Side-chain requirements for a nanobody against a GIY-YIG nuclease family protein

A surface that mixes aliphatic side chains with charged ones asks a binder to cover the former without leaving the latter buried and unpaired. The site considered here, on a GIY-YIG nuclease family protein from Bacteroidota, poses this problem across a helix, a strand and a loop. All structures and changes in binding are computed from modelled interfaces, and none is measured.

Target sequence: MKTKKELKDQYKQMEFPMGVFQVKCTVNEKVLVDNSVDIESKWNRHRMELKFGNHKNKDLQSDWNNYGEDKFVVETLSVLKKSEEENVNYNKELKALQNLIIEERKIENTY

Starting nanobody sequence: EVQLVESGGGLVQAGGSLRLSCVASGIDVRSNPLAWYRQPPGNERDWVATIIYRIERYADSVKGRFTVSRDNAKNTLYLQMNSLEPEDTATYYCWDANNKIWGQGTLVTVSS

The predicted pose of the binder on its target:
Amino acid sequence: MKTKKELKDQYKQMEFPMGVFQVKCTVNEKVLVDNSVDIESKWNRHRMELKFGNHKNKDLQSDWNNYGEDKFVVETLSVLKKSEEENVNYNKELKALQNLIIEERKIENTY
Amino acid sequence: EVQLVESGGGLVQAGGSLRLSCVASGIDVRSNPLAWYRQPPGNERDWVATIIYRIERYADSVKGRFTVSRDNAKNTLYLQMNSLEPEDTATYYCWDANNKIWGQGTLVTVSS
Repeated sequence: MKTKKELKDQYKQMEFPMGVFQVKCTVNEKVLVDNSVDIESKWNRHRMELKFGNHKNKDLQSDWNNYGEDKFVVETLSVLKKSEEENVNYNKELKALQNLIIEERKIENTY
Repeated sequence: EVQLVESGGGLVQAGGSLRLSCVASGIDVRSNPLAWYRQPPGNERDWVATIIYRIERYADSVKGRFTVSRDNAKNTLYLQMNSLEPEDTATYYCWDANNKIWGQGTLVTVSS
């Protein structure tokens, strides 16, 4: 039988691969809110684009160049669990979830 | 044209229950993410509950007391409110995340 602490620790270790996340500049608290069926992969894509200087968001690119990578963190805002149904349009679901999270949290300081 | 029409508000005693309805037109409640918000008198609009596909989300202040649900045949979103407290007094709004459309609101007053 697991204690409350053991259950809490198990939950914290759950993998949440799909959902809504943000890339946050810790200097100015500005965020880029995004979504992905694979958050880790999408963050790696953002990070590589920023390192090579070709990210489409020019304000984010500028802050990245000025403050450096160690001033940026990635945070999962909400997880979307995979469905057992076939042919689910996860991109549509993720976009809707992102809109909801932005409104729920009143996210305004964005790239 | 998307429209959301809330109903079911009214005066209820503390500890009581009330079910709000949001009838949608121009969208399908099963495939569109919808949410309940509330605006207490003289305050900002606060998030209450969200239903999105297979997920229900609740504000901490209402967890265990409120339940969001859908009736696809009636194209209606519901908010079941139990164990109501005077602090739940507010105008309750239905919101469509995709179209960013609000309903007109329905007033809930909880008396002590």

Residues are numbered sequentially along each chain, without an antibody numbering scheme. The starting nanobody, which has no reliable modelled pose, is the first running best.

Predicted binding after Ile55Ala/Tyr58Leu/Ala97Tyr improves greatly, and this candidate becomes the running best. A defined complex emerges, with Tyr97 in CDR3 resting against Leu100 and Glu103 of the target helix. In CDR2, Ala55 grazes target Ser78, Val79, Leu80 and Leu97, while Leu58 makes no consistent contact. Added aromatic surface and reduced bulk could both help, but the contributions are not separated.

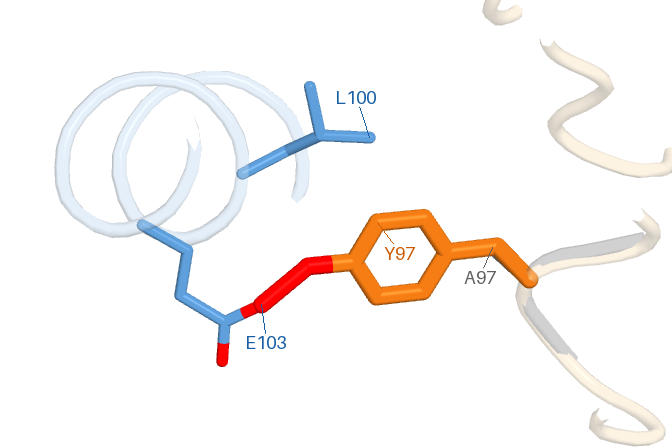
Ala97Tyr beside target Leu100 and Glu103, with the old binder overlaid on the new pose (old side chain gray, new orange, target residues blue). The close-ups each come from a single predicted structure, whose polar contacts are dashed; the discussion ignores those that don't recur across predictions.

Versus the running best, Arg54Trp/Ala55Gly is predicted to bind far worse. Arg54 in CDR2 had lain along target Leu80, Lys82 and Ser83, hydrogen bonding to the Lys81 backbone and forming a salt bridge with Glu93. Tryptophan cannot supply that charge, and glycine may loosen the loop. No credible pose remains.

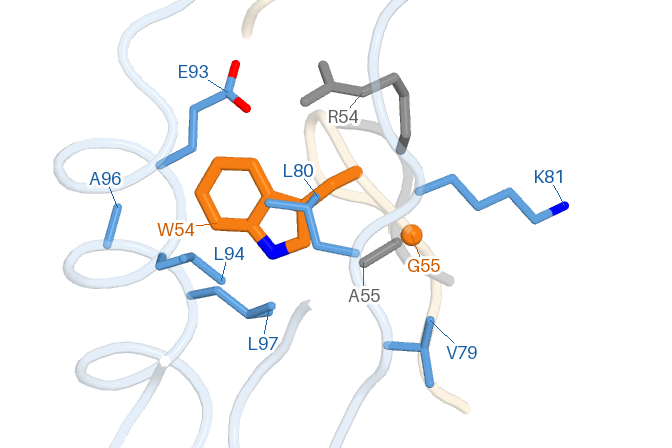
Arg54Trp/Ala55Gly overlaid on the earlier pose, near target Leu80, Lys81, Glu93 and Leu97.

For the binder carrying Pro33Arg/Ile52Leu/Arg54Lys, predicted association is strongly disfavored, and the model cannot place it reliably. Pro33 in CDR1 had brushed target Leu100, and Ile52 in CDR2 had covered Ala96, Leu97 and Leu100. Lysine keeps the charge at 54 but offers fewer hydrogen bond donors, while arginine at 33 brings charge toward a leucine. Any of the three mutations could be responsible.

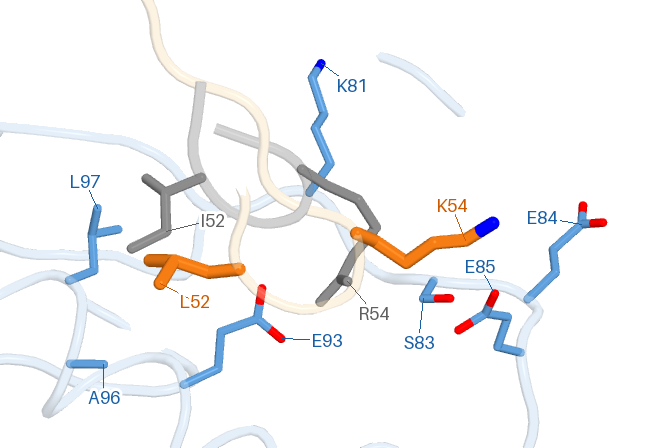
Arg54Lys and Ile52Leu near target Lys81, Glu93, Ala96 and Leu97.

Arg54Gly/Tyr97Leu makes modelled binding much weaker, with no dependable pose. The pair removes both the arginine that reached target Glu93 and the ring that lay on Leu100 and Glu103, so two separate parts of the interface probably suffer at once.

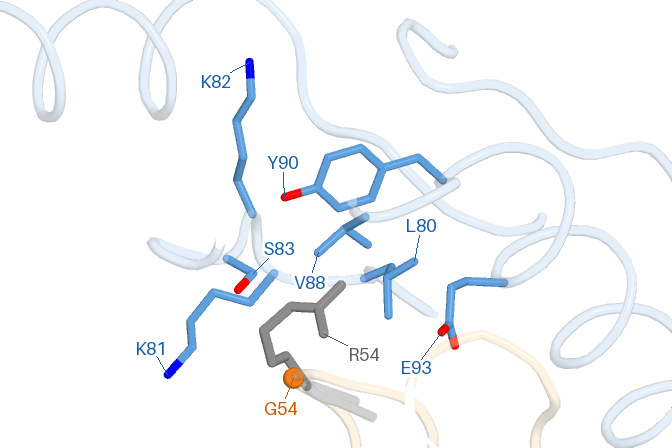
Arg54Gly near target Leu80, Lys81, Ser83 and Glu93.

Pro33Tyr/Ala55Phe, compared with the running best, is predicted to reduce affinity sharply. Tyr33 only skims target Leu100, as proline did. Phe55 packs against target Leu80, Glu93, Leu97 and Leu100, and binder Tyr53 gains contact with Lys92. However, binder Thr50 loses its hydrogen bond to Glu104, and binder Arg57 loses both its hydrogen bond to the Leu77 backbone and its packing on Ile101. The added bulk appears to displace the rest of CDR2.

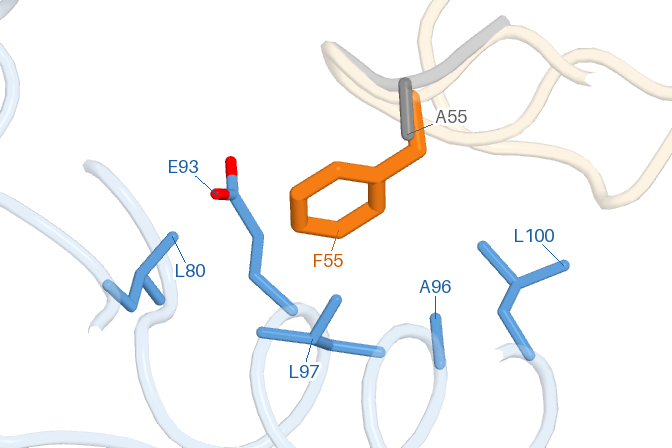
Ala55Phe among target Leu80, Glu93, Leu97 and Leu100, with the old binder overlaid on the new pose.

Tyr53Leu renders the binder less potent at binding in the model. The CDR2 tyrosine lay against target Glu93 and Ala96, whereas leucine touches Leu80 and Glu93. Binder Ile52 also loses Ala96, suggesting that a flat ring covers this stretch of helix better than a branched chain.

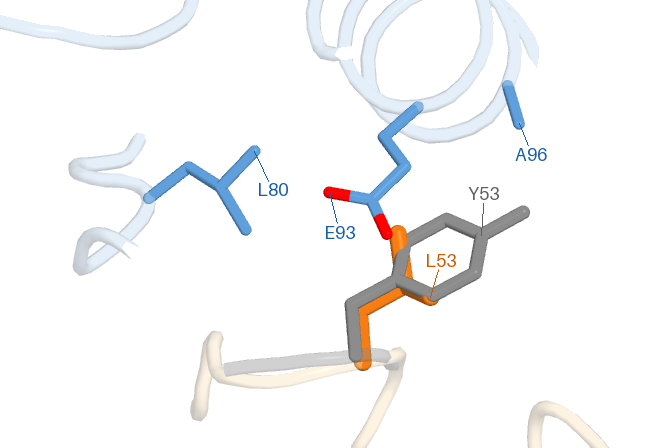
Tyr53Leu beside target Leu80, Glu93 and Ala96.

Predicted binding after Tyr53Leu/Ala55Ile deteriorates severely. Besides giving up the ring on target Glu93 and Ala96, this candidate has no trustworthy pose. Since Tyr53Leu alone retained one, isoleucine probably adds a penalty by crowding the space near target Leu80 and Leu97.

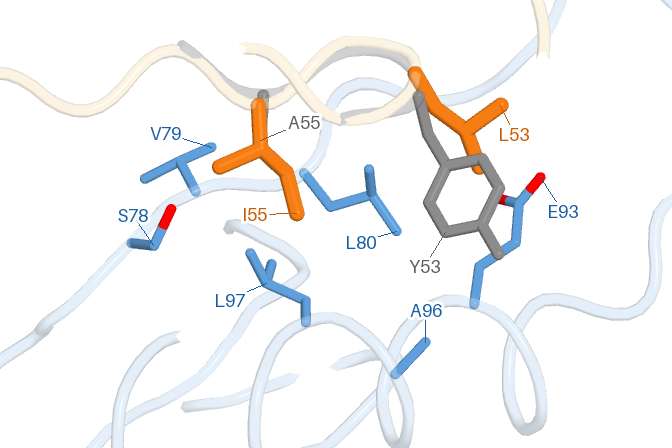
Tyr53Leu/Ala55Ile overlaid on the earlier pose, near target Leu80, Glu93, Ala96 and Leu97.

Versus the running best, Tyr97Lys is expected to bind about equally well, and it is not carried forward. Lysine keeps the packing on target Leu100 and Glu103 and adds a salt bridge to the latter. That ion pair may just compensate for the lost ring.

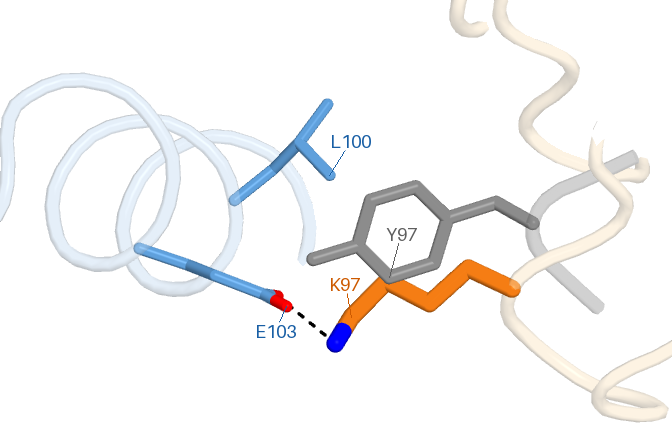
Tyr97Lys beside target Leu100 and Glu103.

For the binder carrying Tyr53Phe/Tyr97Trp, predicted association is favored, making it the new running best. Phe53 retains target Glu93 and Ala96 and adds Leu80, while Trp97 extends beyond Leu100 and Glu103 to Glu104. Binder Arg57 gains packing on Ser78 and binder Lys100 pairs with Glu103, although Ile52 leaves Ala96. Broader aromatic coverage plausibly explains the gain, which cannot be assigned to either mutation alone.

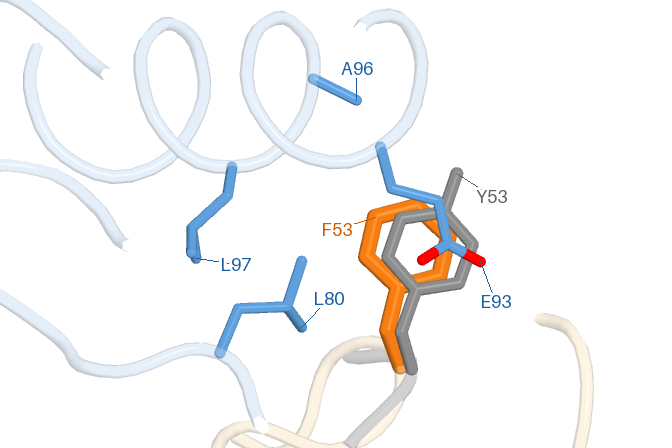
Tyr53Phe near target Leu80, Glu93, Ala96 and Leu97.

Ala55Ser/Trp97His makes computed binding much weaker despite new hydrogen bonds. Ser55 keeps alanine's contact with target Leu97 and bonds to Ser78, while His97 stays on Leu100 and bonds to Glu103 but gives up tryptophan's packing on both glutamates. Binder Thr50, Ile52 and Arg54 lose contact with target Leu100, Leu97 and Leu80, respectively. The polar gains apparently fail to repay the lost packing.

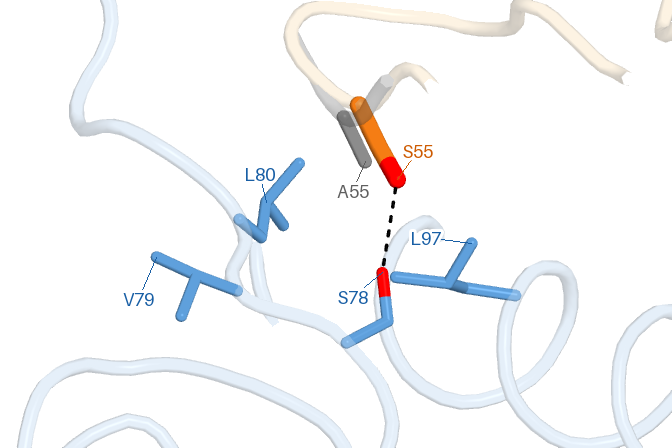
Ala55Ser near target Ser78, Val79, Leu80 and Leu97.

Ile52Leu/Arg54Tyr, compared with the running best, is predicted to reduce affinity greatly, leaving no convincing pose. Ile52 had packed on target Leu97 and Leu100, and leucine is a conservative replacement. Tyrosine at 54 is the likelier cause, since it cannot reproduce the salt bridge to target Glu93.

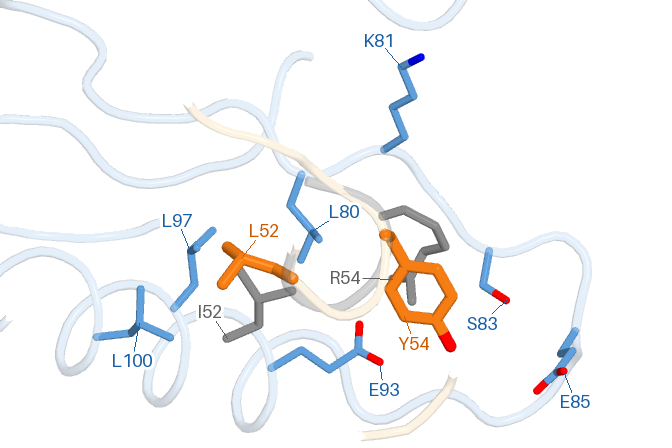
Ile52Leu/Arg54Tyr overlaid on the earlier pose, near target Lys81, Glu93, Leu97 and Leu100.

Phe53Pro/Arg54Ser renders the binder far less potent in predicted binding, and its placement becomes uncertain. Both original side chains touched target Leu80 and Glu93. Their short replacements probably span neither gap, and proline may also distort CDR2.

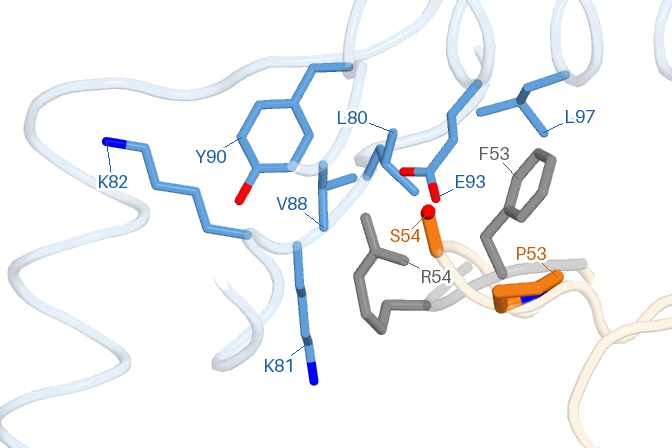
Phe53Pro/Arg54Ser overlaid on the earlier pose, near target Leu80, Lys81 and Glu93.

Modelled binding after Ala55Arg deteriorates drastically, and no reliable complex is found. Alanine sat against target Leu97, in a largely nonpolar spot that seems to lack room for a long, charged side chain.

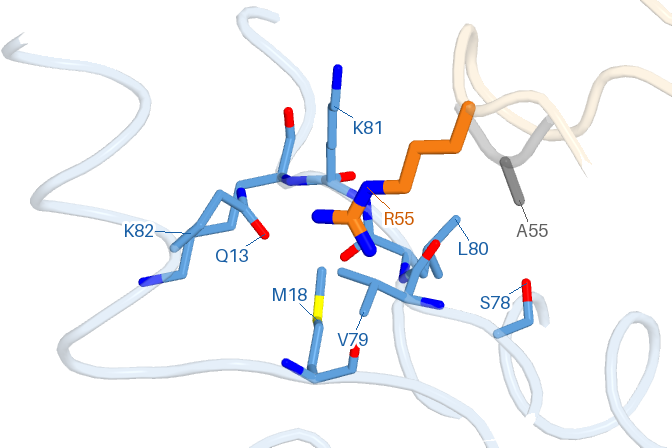
Ala55Arg overlaid on the earlier pose, near target Ser78, Val79, Leu80 and Lys81.

Versus the running best, Phe53Tyr/Arg54Tyr/Arg57Tyr is predicted to bind far worse, without a settled pose. Arg57 had bonded to the target Leu77 backbone, packed on Ser78 and Ile101, and paired with Glu104, albeit near the like charge of Arg105. Tyrosine was accommodated at 53 earlier, so losing the two arginines and their salt bridges is the more probable explanation.

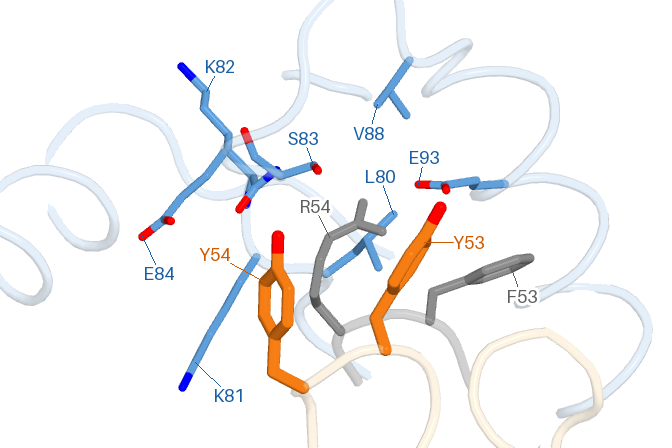
Phe53Tyr and Arg54Tyr overlaid on the earlier pose, near target Leu80, Lys81 and Glu93.

For the binder carrying Ile52Leu, predicted association is favored, and it becomes the running best. Leucine packs on the same target Leu97 and Leu100 as isoleucine. Binder Trp97 gains a hydrogen bond to Glu104, while Thr50 loses contact with Leu100 and Arg57 its bond to the Leu77 backbone. These exchanges do not clearly explain the gain. The result does suggest that the accompanying mutations caused the earlier losses involving Ile52Leu.

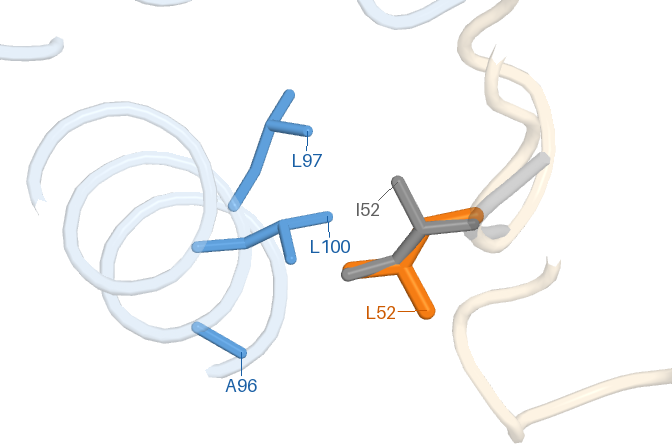
Ile52Leu near target Ala96, Leu97 and Leu100.

Ala55Ile makes predicted binding much weaker. Isoleucine touches target Leu80 and Leu97 just as alanine does, but neighboring binder Arg54 loses its packing on Leu80 and Lys81 and its backbone-to-backbone hydrogen bond with Lys81. The larger side chain seems to pry CDR2 from the target loop, which suggests that Ile55Ala contributed to the initial improvement.

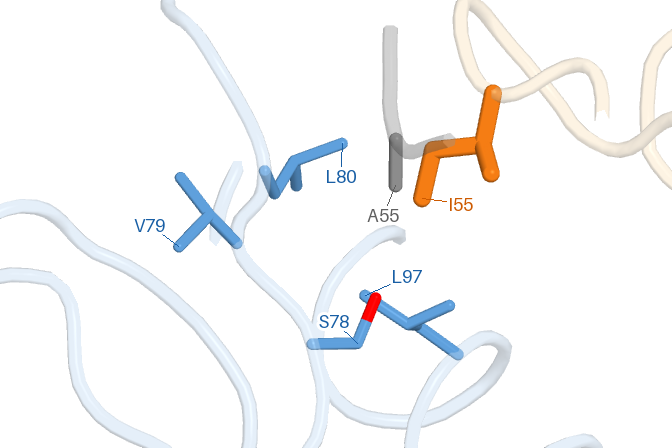
Ala55Ile near target Ser78, Val79, Leu80 and Leu97.

The best design overall carries Ile52Leu/Tyr53Phe/Ile55Ala/Tyr58Leu/Ala97Trp. It has a confidently modelled interface and is predicted to bind far better than the start.

Final nanobody sequence: EVQLVESGGGLVQAGGSLRLSCVASGIDVRSNPLAWYRQPPGNERDWVATILFRAERLADSVKGRFTVSRDNAKNTLYLQMNSLEPEDTATYYCWDWNNKIWGQGTLVTVSS

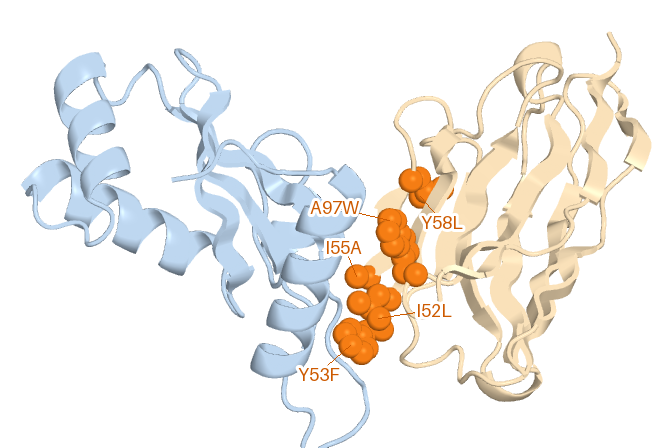
The final complex, with the target pale blue, the binder pale orange and side chains that differ from the start as orange spheres.

The predictions favor an interface carried mainly by CDR2. On the binder, they favor leucine at 52 against target Leu97 and Leu100, an aromatic ring at 53 over Glu93 and Ala96, and a small nonpolar alanine at 55 beside Leu80 and Leu97. At 97 in CDR3, the best design spreads tryptophan over target Leu100, Glu103 and Glu104, although lysine matches tyrosine there.

Polar contacts surround this core. Binder Arg54 links the target Lys81 backbone to Glu93, and every candidate replacing it fares far worse, though always with other mutations present. Binder Trp47, Thr50 and Arg57 converge on target Glu104, while binder Glu56 and Lys100 pair with target Lys81 and Glu103, respectively. The predictions argue against bulk at 55, losing the ring at 53, removing the CDR2 arginines, and gaining a local contact at the expense of neighboring packing.